Engineer: How does a binder cover a surface where oily, aromatic side chains lie among charged ones, which are costly to bury without a partner? That is the problem at this site on the ribosomal silencing factor RsfS from Bacillota.

The target is: MTLKEVIIAAIEEKKGANLTVCDFENQGYIVDAYLIADAPSIRQVAAIVDQIEESVKKAGYTIYRIEGGKESRWILVDCGDVVAHIFQTEERSVYQLERLWADACKQK

The starting nanobody is: QVQLVETGGGLVQPGGSLRLSCTASGFTFGASAMTWYRQAPGKQRELVAVIMIRTNLTNYTDSVRGRFTISRDNTKNMVYLQMNSLKPEDTAVYYCNVPGRDSWGQGTQVTVSS

Predicted structure:
Amino acid sequence: MTLKEVIIAAIEEKKGANLTVCDFENQGYIVDAYLIADAPSIRQVAAIVDQIEESVKKAGYTIYRIEGGKESRWILVDCGDVVAHIFQTEERSVYQLERLWADACKQK
Amino acid sequence: QVQLVETGGGLVQPGGSLRLSCTASGFTFGASAMTWYRQAPGKQRELVAVIMIRTNLTNYTDSVRGRFTISRDNTKNMVYLQMNSLKPEDTAVYYCNVPGRDSWGQGTQVTVSS
Repeated sequence: MTLKEVIIAAIEEKKGANLTVCDFENQGYIVDAYLIADAPSIRQVAAIVDQIEESVKKAGYTIYRIEGGKESRWILVDCGDVVAHIFQTEERSVYQLERLWADACKQK
Repeated sequence: QVQLVETGGGLVQPGGSLRLSCTASGFTFGASAMTWYRQAPGKQRELVAVIMIRTNLTNYTDSVRGRFTISRDNTKNMVYLQMNSLKPEDTAVYYCNVPGRDSWGQGTQVTVSS
């Protein structure tokens, strides 16, 4: 499985909602994609991130950094070519991160 | 805990320029993203600009695109918002934030008035 597929599967396994894929292919960036999802509680946000970490490592990919922790409403998981953004649902509506690159982002 | 301090606000005439600074303490090089928001009186806080630190991806809300530039200085752990061609509708308190932070600072007031 590709890195993107591994992370998508991890998000879906923990019932992440409104999964959006932002494709930056050929944009001159060093990242290929953002994956953006939300969950109704900070506990479920953390559970999704834990599953991403476990699945990415099991598949033989590297996690460079996780920004945020158990009390965070927005956690960023940097896996190199793919970056995951996991939000608590209300917090996602404040940031609306995918709107900044609306042409590149499609809900899955 | 990350502590973020916004500075650089002030009173400026329409068409003028200001540069806002977001200084981080307790935060090292490797902040994954930094954002600027603003809140005008009686309105909801809105996103203005974002920079994704490791990838250098930047973006802006449509009303400021082409006029505002977000940038960073990792050596000083600082992020800037250069605001050019300022308009009265840019009047607001400006805030910076990062992933994982749950609270907002005092912000910095920008007033654009003739």

Analyst: All structures and binding effects here come from computational prediction, not from laboratory measurement. Numbering runs sequentially along each chain, without an antibody scheme. Mutations are always in the binder, and each candidate is built on and compared with the best design so far, the template.

Engineer: By your best estimate, does Gly100→Val in CDR3 strengthen, weaken or preserve binding?

Analyst: Weakens, by this prediction, so glycine stays. Its backbone hydrogen-bonds to the backbone of target Trp74, whereas the valine candidate cannot be placed reliably. Valine branches right beside the main chain, which may suit this loop poorly.

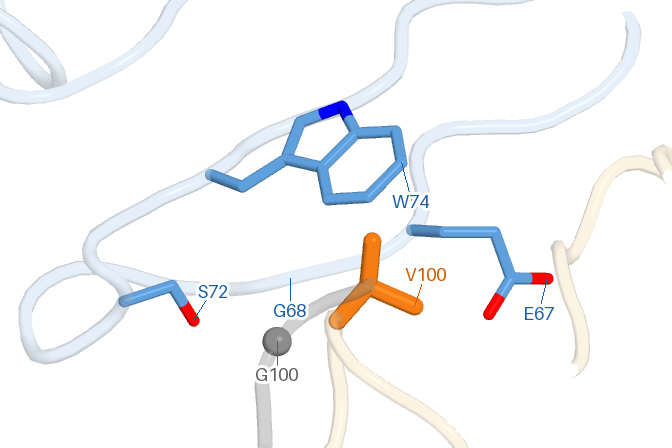
Gly100→Val near target Glu67, Ser72 and Trp74, with the old side chain gray, the new one orange and target residues blue. Throughout, dashed lines are the polar contacts of just the one model drawn; only those that persist from model to model count as bonds in the text.

Engineer: How is the favourability of binding affected by Phe29→Met, Val50→Lys and Asn59→Arg?

Analyst: It is predicted to drop sharply, and none is kept. Binder Phe29 has no lasting contact, but in CDR2, Val50 and Asn59 rest on target Leu100 and Trp101. Positive charges may be unwelcome on that oily patch, though no dependable pose emerges to support this.

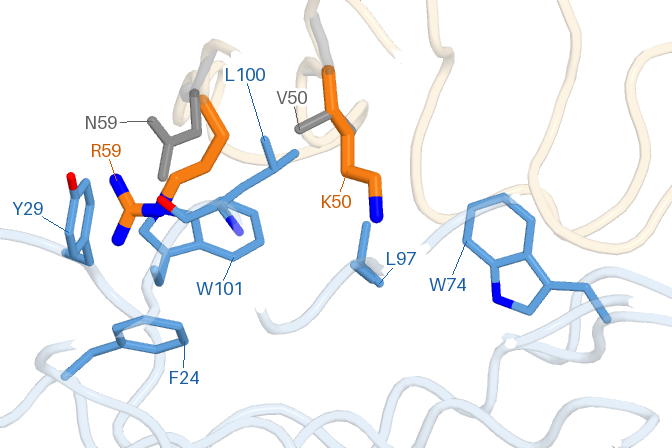
Asn59→Arg and Val50→Lys, overlaid on the template's pose, near target Leu97, Leu100 and Trp101.

Engineer: Does a candidate with Leu57→Ile, Thr58→Ser and Pro99→Leu retain, exceed or fall short of the template's binding?

Analyst: It falls far short in the prediction, so the template stands. Binder Leu57 lies against target Phe24, Tyr29 and Tyr34, binder Pro99 against target Trp74 and Leu76, and binder Thr58 has no regular partner. Separate packing sites change together and the new pose is uncertain, so blame cannot be assigned.

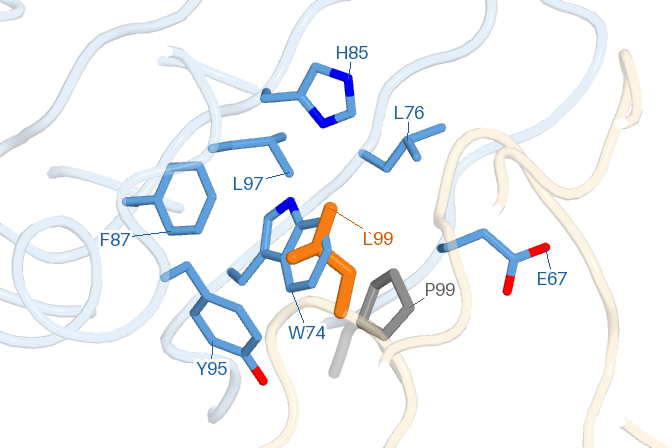
Pro99→Leu, overlaid on the template's pose, near target Trp74, Leu76 and Tyr95.

Engineer: Do Gly30→Ser and Ser32→His in CDR1 tend to improve or spoil binding?

Analyst: They are predicted to spoil it badly and are dropped. Binder Gly30 hydrogen-bonds through its backbone to target Arg65, and binder Ser32 bonds to target Glu67. Histidine may be too bulky to replace that small hydroxyl, but the candidate's placement is too doubtful to tell.

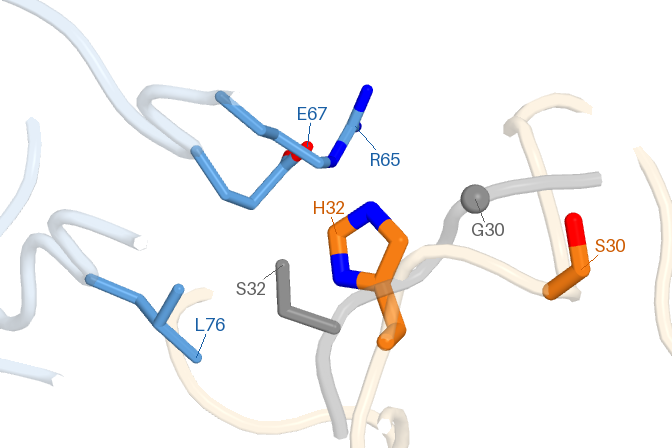
Ser32→His and Gly30→Ser beside target Arg65, Glu67 and Leu76.

Engineer: Will Phe29→Ser let the binder engage the target more strongly?

Analyst: No, about as strongly, as modelled, and the template is unchanged. This CDR1 phenylalanine makes no consistent contact and serine only grazes target Arg65, suggesting that the position contributes little to the interface.

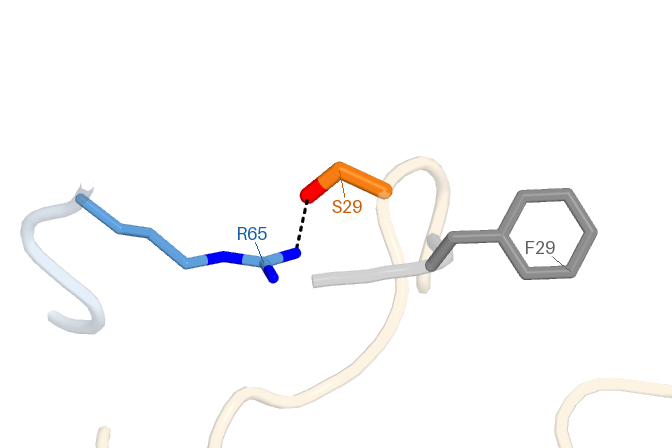
Phe29→Ser near target Arg65, with the old binder laid onto the new pose.

Engineer: Tighter or looser binding after Asn59→Ile?

Analyst: Looser, by prediction, so it is not adopted. The asparagine touches target Leu100 and Trp101 and hydrogen-bonds to that leucine's backbone. Isoleucine's side chain cannot make the bond, but without a trustworthy pose, its shape is an equally possible cause.

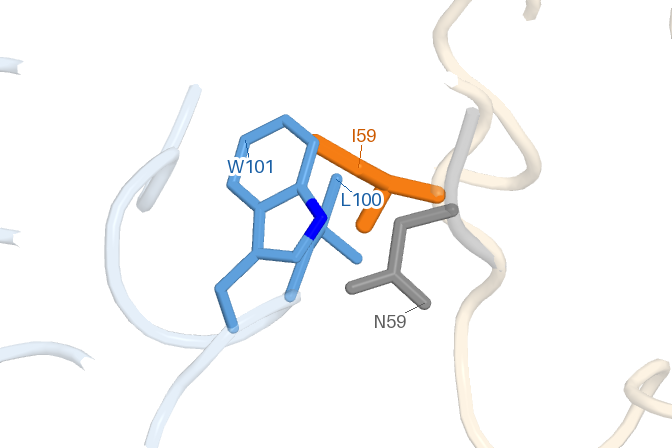
Asn59→Ile, overlaid on the template's pose, beside target Leu100 and Trp101.

Engineer: Would you estimate that Ser32→Tyr, Pro99→Gly and Gly100→Ser strengthen, weaken or preserve binding?

Analyst: They weaken it greatly, by the computed estimate, and are set aside. No clear binding arrangement emerges. A large ring replaces the serine facing target Glu67, while the proline covering target Trp74 and Leu76 disappears. Crowding, lost packing or a floppier CDR3 could each contribute.

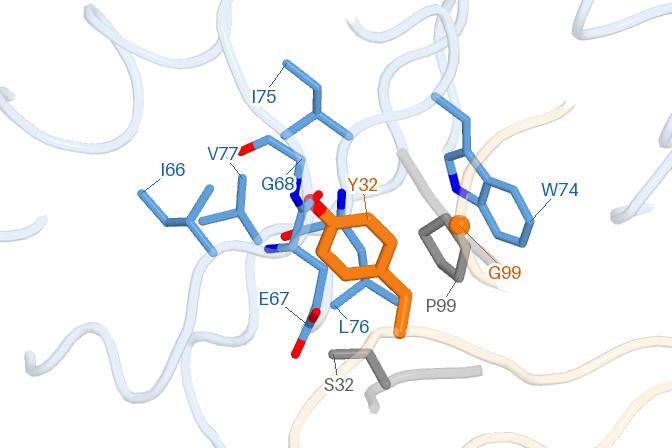
Ser32→Tyr and Pro99→Gly, overlaid on the template's pose, near target Glu67, Trp74 and Leu76.

Engineer: What happens to the favourability of binding with Met52→Tyr and Arg54→Leu in CDR2?

Analyst: It goes down in the prediction, and the template holds. The methionine contacts target Tyr34 and Trp101, while the arginine forms a salt bridge with target Asp78 and bonds to the backbone of target Gly80. Leucine can replace neither polar interaction, although the pose is unresolved and tyrosine may share responsibility.

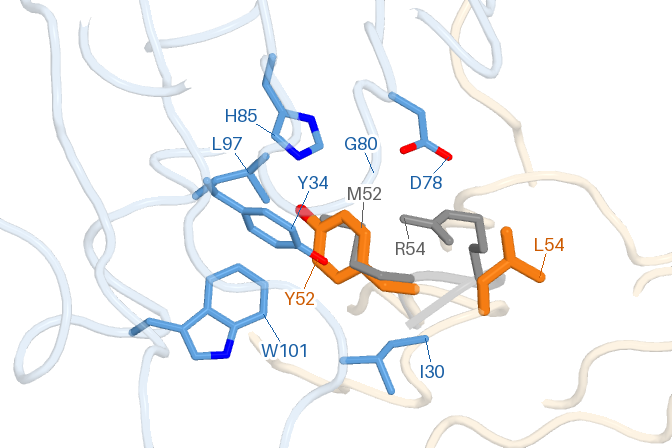
Met52→Tyr and Arg54→Leu near target Tyr34, Asp78, Gly80 and Trp101.

Engineer: Does Gly100→Gln retain, exceed or fall short of the template's binding?

Analyst: It is predicted to exceed it, and this becomes the template. Where glycine bonds to the backbone of target Trp74, glutamine lies against target Glu67 and Trp74 and makes a backbone hydrogen bond to target Ser72. Binder Pro99 gains target Tyr95, while binder Met52 loses target Tyr34. Unlike valine, glutamine is slender near the backbone, which may let it add contact without strain.

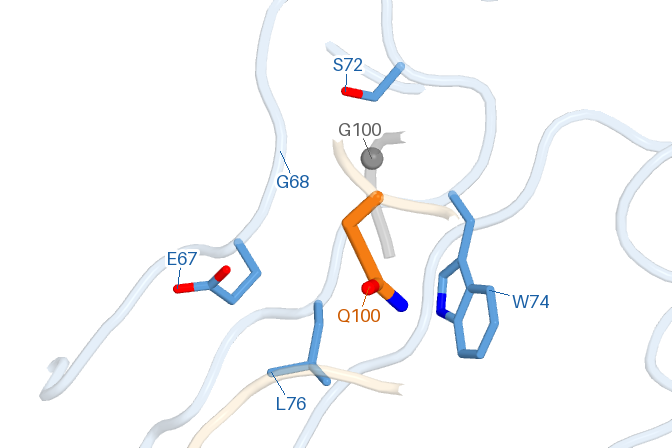
Gly100→Gln beside target Glu67, Ser72 and Trp74.

Engineer: Are Thr28→Ala and Gly30→Asp likely to improve or spoil binding?

Analyst: They seem to do neither in the prediction and are not carried forward. Both original residues only brush target Arg65 in this template. Alanine settles against it, while aspartate finds no stable partner despite its opposite charge. This edge of CDR1 appears tolerant.

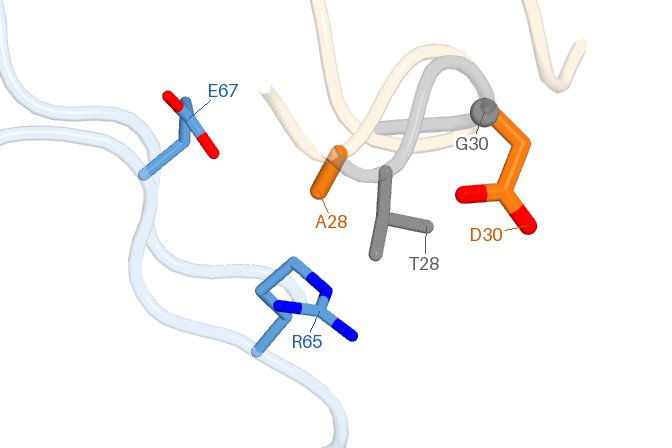
Thr28→Ala and Gly30→Asp near target Arg65 and Glu67.

Engineer: Will Ala33→Phe in CDR1 make the binder engage more strongly?

Analyst: No, less strongly, as computed, so the template keeps alanine. That residue touches only target Trp74, whereas phenylalanine also reaches target Leu76, His85 and Leu97. Binder Met52 gains contacts too, so the contacts do not explain the decline.

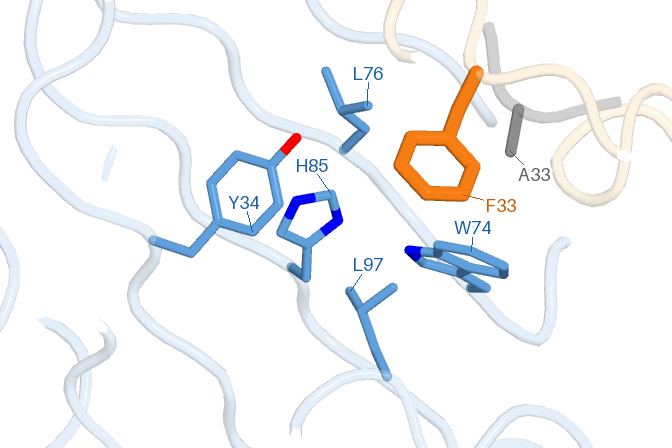
Ala33→Phe among target Trp74, Leu76, His85 and Leu97.

Engineer: Tighter or looser after Pro99→Leu alone?

Analyst: Much looser, the prediction says, so proline stays. It sits against target Trp74 and Tyr95, and the leucine candidate has no convincing pose. Since leucine is also hydrophobic, proline's compact ring and its restraint on the backbone are probably what matter.

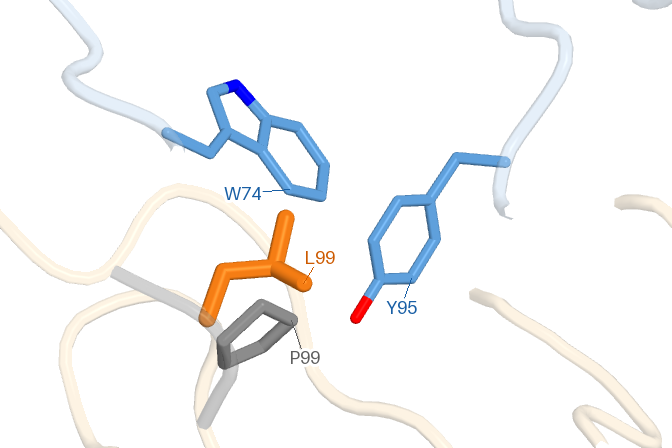
Pro99→Leu, overlaid on the template's pose, beside target Trp74 and Tyr95.

Engineer: What is your estimate for Leu57→Phe with Asn59→Val: stronger, weaker or preserved binding?

Analyst: Far stronger, by this prediction, and both enter the template. The leucine currently meets target Tyr29 and Trp101, and phenylalanine extends that to target Phe24, Val31 and Tyr34. Binder position 59 moves from target Leu100 to Leu97. Target Arg99 gains a salt bridge with binder Asp62, though it also nears the like charge of binder Arg65. A ring plausibly suits this aromatic cluster, but the pair shares the credit.

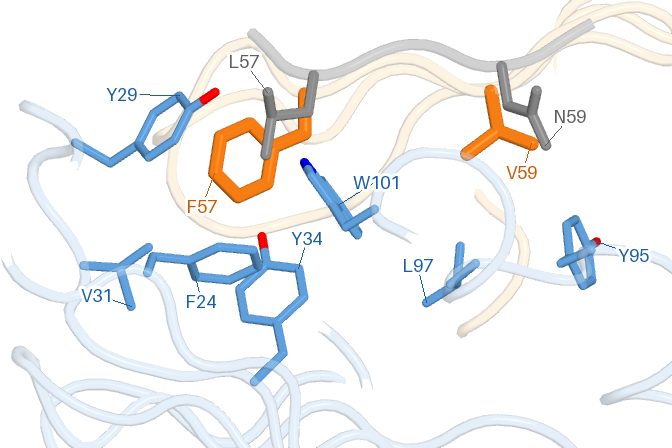
Leu57→Phe and Asn59→Val among target Phe24, Tyr29, Tyr34, Leu97 and Trp101.

Engineer: How do Gly30→Ser, Ser32→Gly and Arg54→Gln affect the favourability of binding?

Analyst: Its computed value falls steeply, and all are discarded. The new serine hydrogen-bonds to target Arg65, and binder position 32 remains marginal. Glutamine merely skims target Ile30 and Asp78, giving up arginine's salt bridge to the latter and its bond to target Gly80. Losing the charge pair is a likely cause, though it is not isolated.

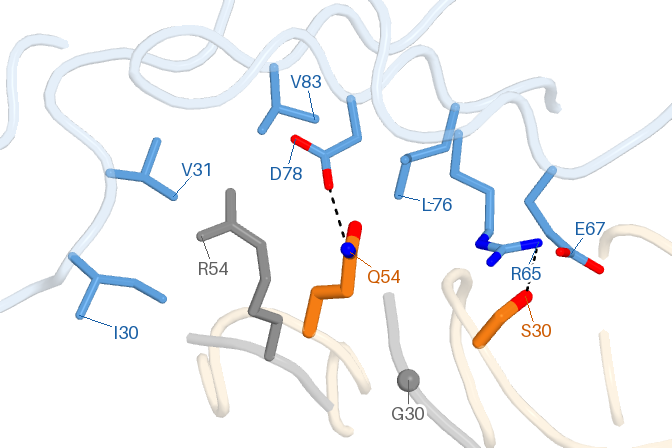
Arg54→Gln and Gly30→Ser near target Ile30, Arg65 and Asp78.

Engineer: With Ala31→Glu and Thr55→Ile, does binding match, exceed or fall short of the template's?

Analyst: It is expected to fall far short, so the template remains. The alanine rests on target Arg65, while the CDR2 threonine touches target Val31 and hydrogen-bonds to target Tyr34. Isoleucine lacks the hydroxyl, which may matter, but the new contacts cannot be read with confidence.

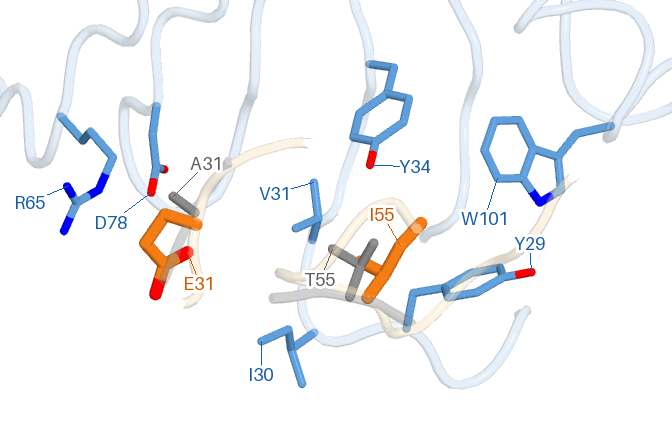
Thr55→Ile and Ala31→Glu near target Val31, Tyr34 and Arg65.

Engineer: Do Ala31→Glu, Ala33→Phe and Val59→Gly together tend to improve or spoil binding?

Analyst: They improve it, as modelled, and form the new template. Glutamate keeps alanine's contact with target Arg65. Phenylalanine spreads beyond target Trp74 to Tyr34, Leu76, His85 and Leu97, while glycine gives up valine's contact with that last leucine. The pose shifts, bringing binder framework residue Leu47 onto target Leu97 and Leu100 and costing binder Tyr37 its hydrogen bond to target Tyr95. Since Ala33→Phe alone fares worse on an earlier template, the ring may need this altered setting.

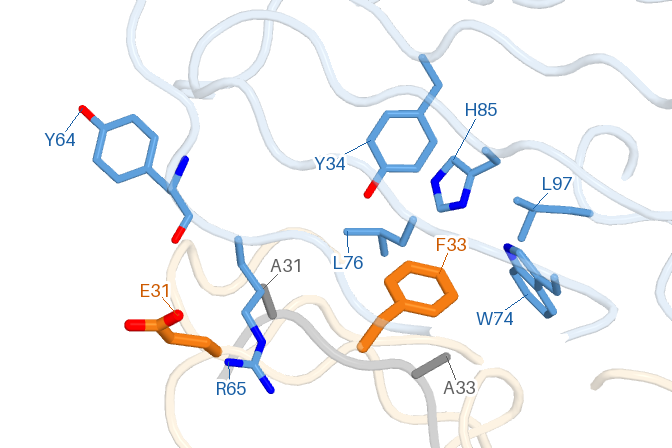
Ala33→Phe and Ala31→Glu near target Tyr34, Arg65, Trp74, Leu76 and His85.

Engineer: Will Phe57→Leu let the binder engage more strongly?

Analyst: No, far less strongly by prediction, so phenylalanine stays. Both side chains reach target Phe24, Tyr29, Val31, Tyr34 and Trp101, so the partners alone do not explain it. The ring may fill the space better and steady the pose: without it, binder Leu47 loses target Tyr95 and Leu97, and binder Gln100 loses its bond to target Ser72.

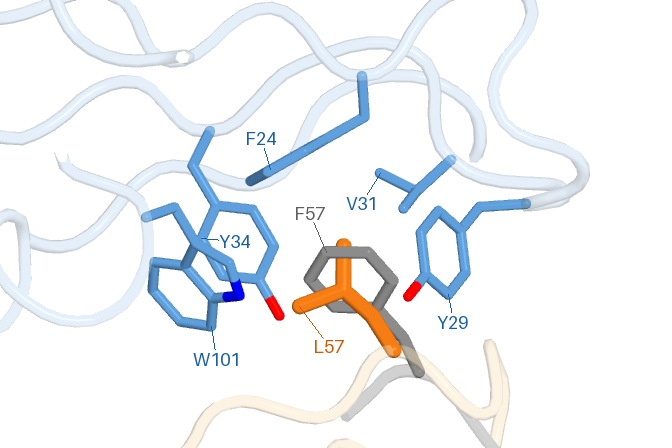
Phe57→Leu among target Phe24, Tyr29, Val31, Tyr34 and Trp101.

Engineer: Tighter or looser after Thr28→Asp, Phe33→Ser and Met52→Ile?

Analyst: Much looser, as computed, and none is retained. Aspartate loses threonine's faint touch on target Arg65. Serine trades the ring's broad packing for hydrogen bonds to target Glu67, and isoleucine makes only glancing contacts where methionine lies on target Leu76 and Asp78. The new polar bonds apparently cannot repay the lost packing, though the individual effects are unknown.

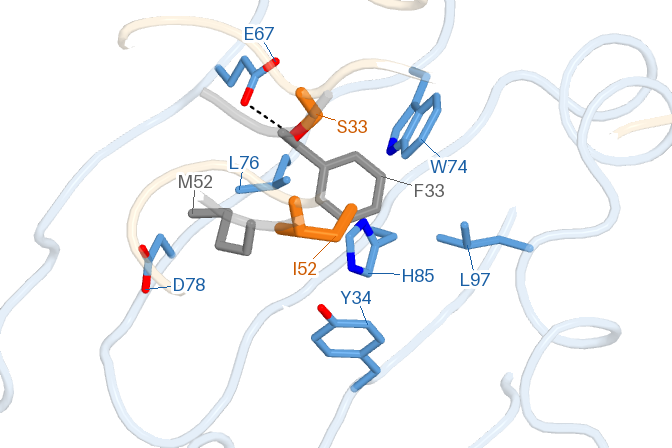
Phe33→Ser and Met52→Ile near target Glu67, Trp74, Leu76 and Asp78.

Engineer: Which design comes out best overall?

Analyst: The one carrying Ala31→Glu, Ala33→Phe, Leu57→Phe, Asn59→Gly and Gly100→Gln. It is predicted to bind far better than the starting nanobody, with a confidently modelled interface.

Its sequence is: QVQLVETGGGLVQPGGSLRLSCTASGFTFGESFMTWYRQAPGKQRELVAVIMIRTNFTGYTDSVRGRFTISRDNTKNMVYLQMNSLKPEDTAVYYCNVPQRDSWGQGTQVTVSS

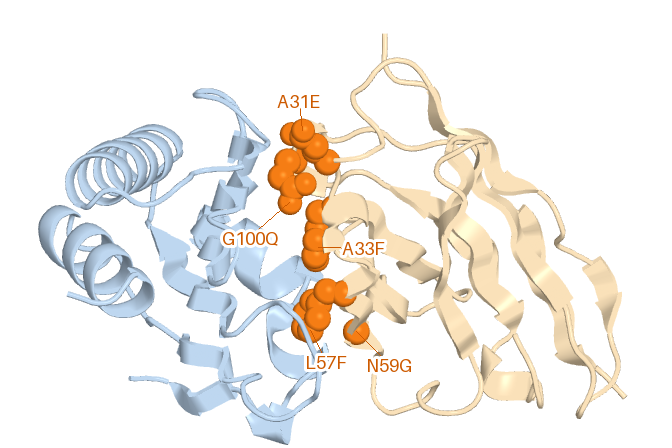
The whole final complex, with the target pale blue, the binder pale orange and side chains that differ from the start as orange spheres.

Engineer: What does this target want from a binder?

Analyst: The predictions favour well-fitted hydrophobic packing supported by polar contacts. Single mutations make the clearest case for an aromatic ring at binder position 57, in the cluster around target Tyr29 and Trp101, for proline at binder position 99 against target Trp74 and Tyr95, and for glutamine at binder position 100 along target Glu67 and Trp74.

Combined mutations suggest keeping binder Arg54 paired with target Asp78, a flexible hydrophobic residue at binder position 52 and threonine at 55. Binder Tyr37, Leu47 and Val50 cover the patch formed by target Tyr95, Leu97, Leu100 and Trp101. Binder Phe33 packs broadly, but is favoured only in a design that also has Glu31, Phe57 and Gly59.

The predictions discourage leucine at binder positions 57 and 99 and valine at 100. Less certainly, they argue against bulky rings at 32, an uncharged residue at 54, and positive charges at 50 and 59. Extra contacts alone are no assurance of better predicted binding.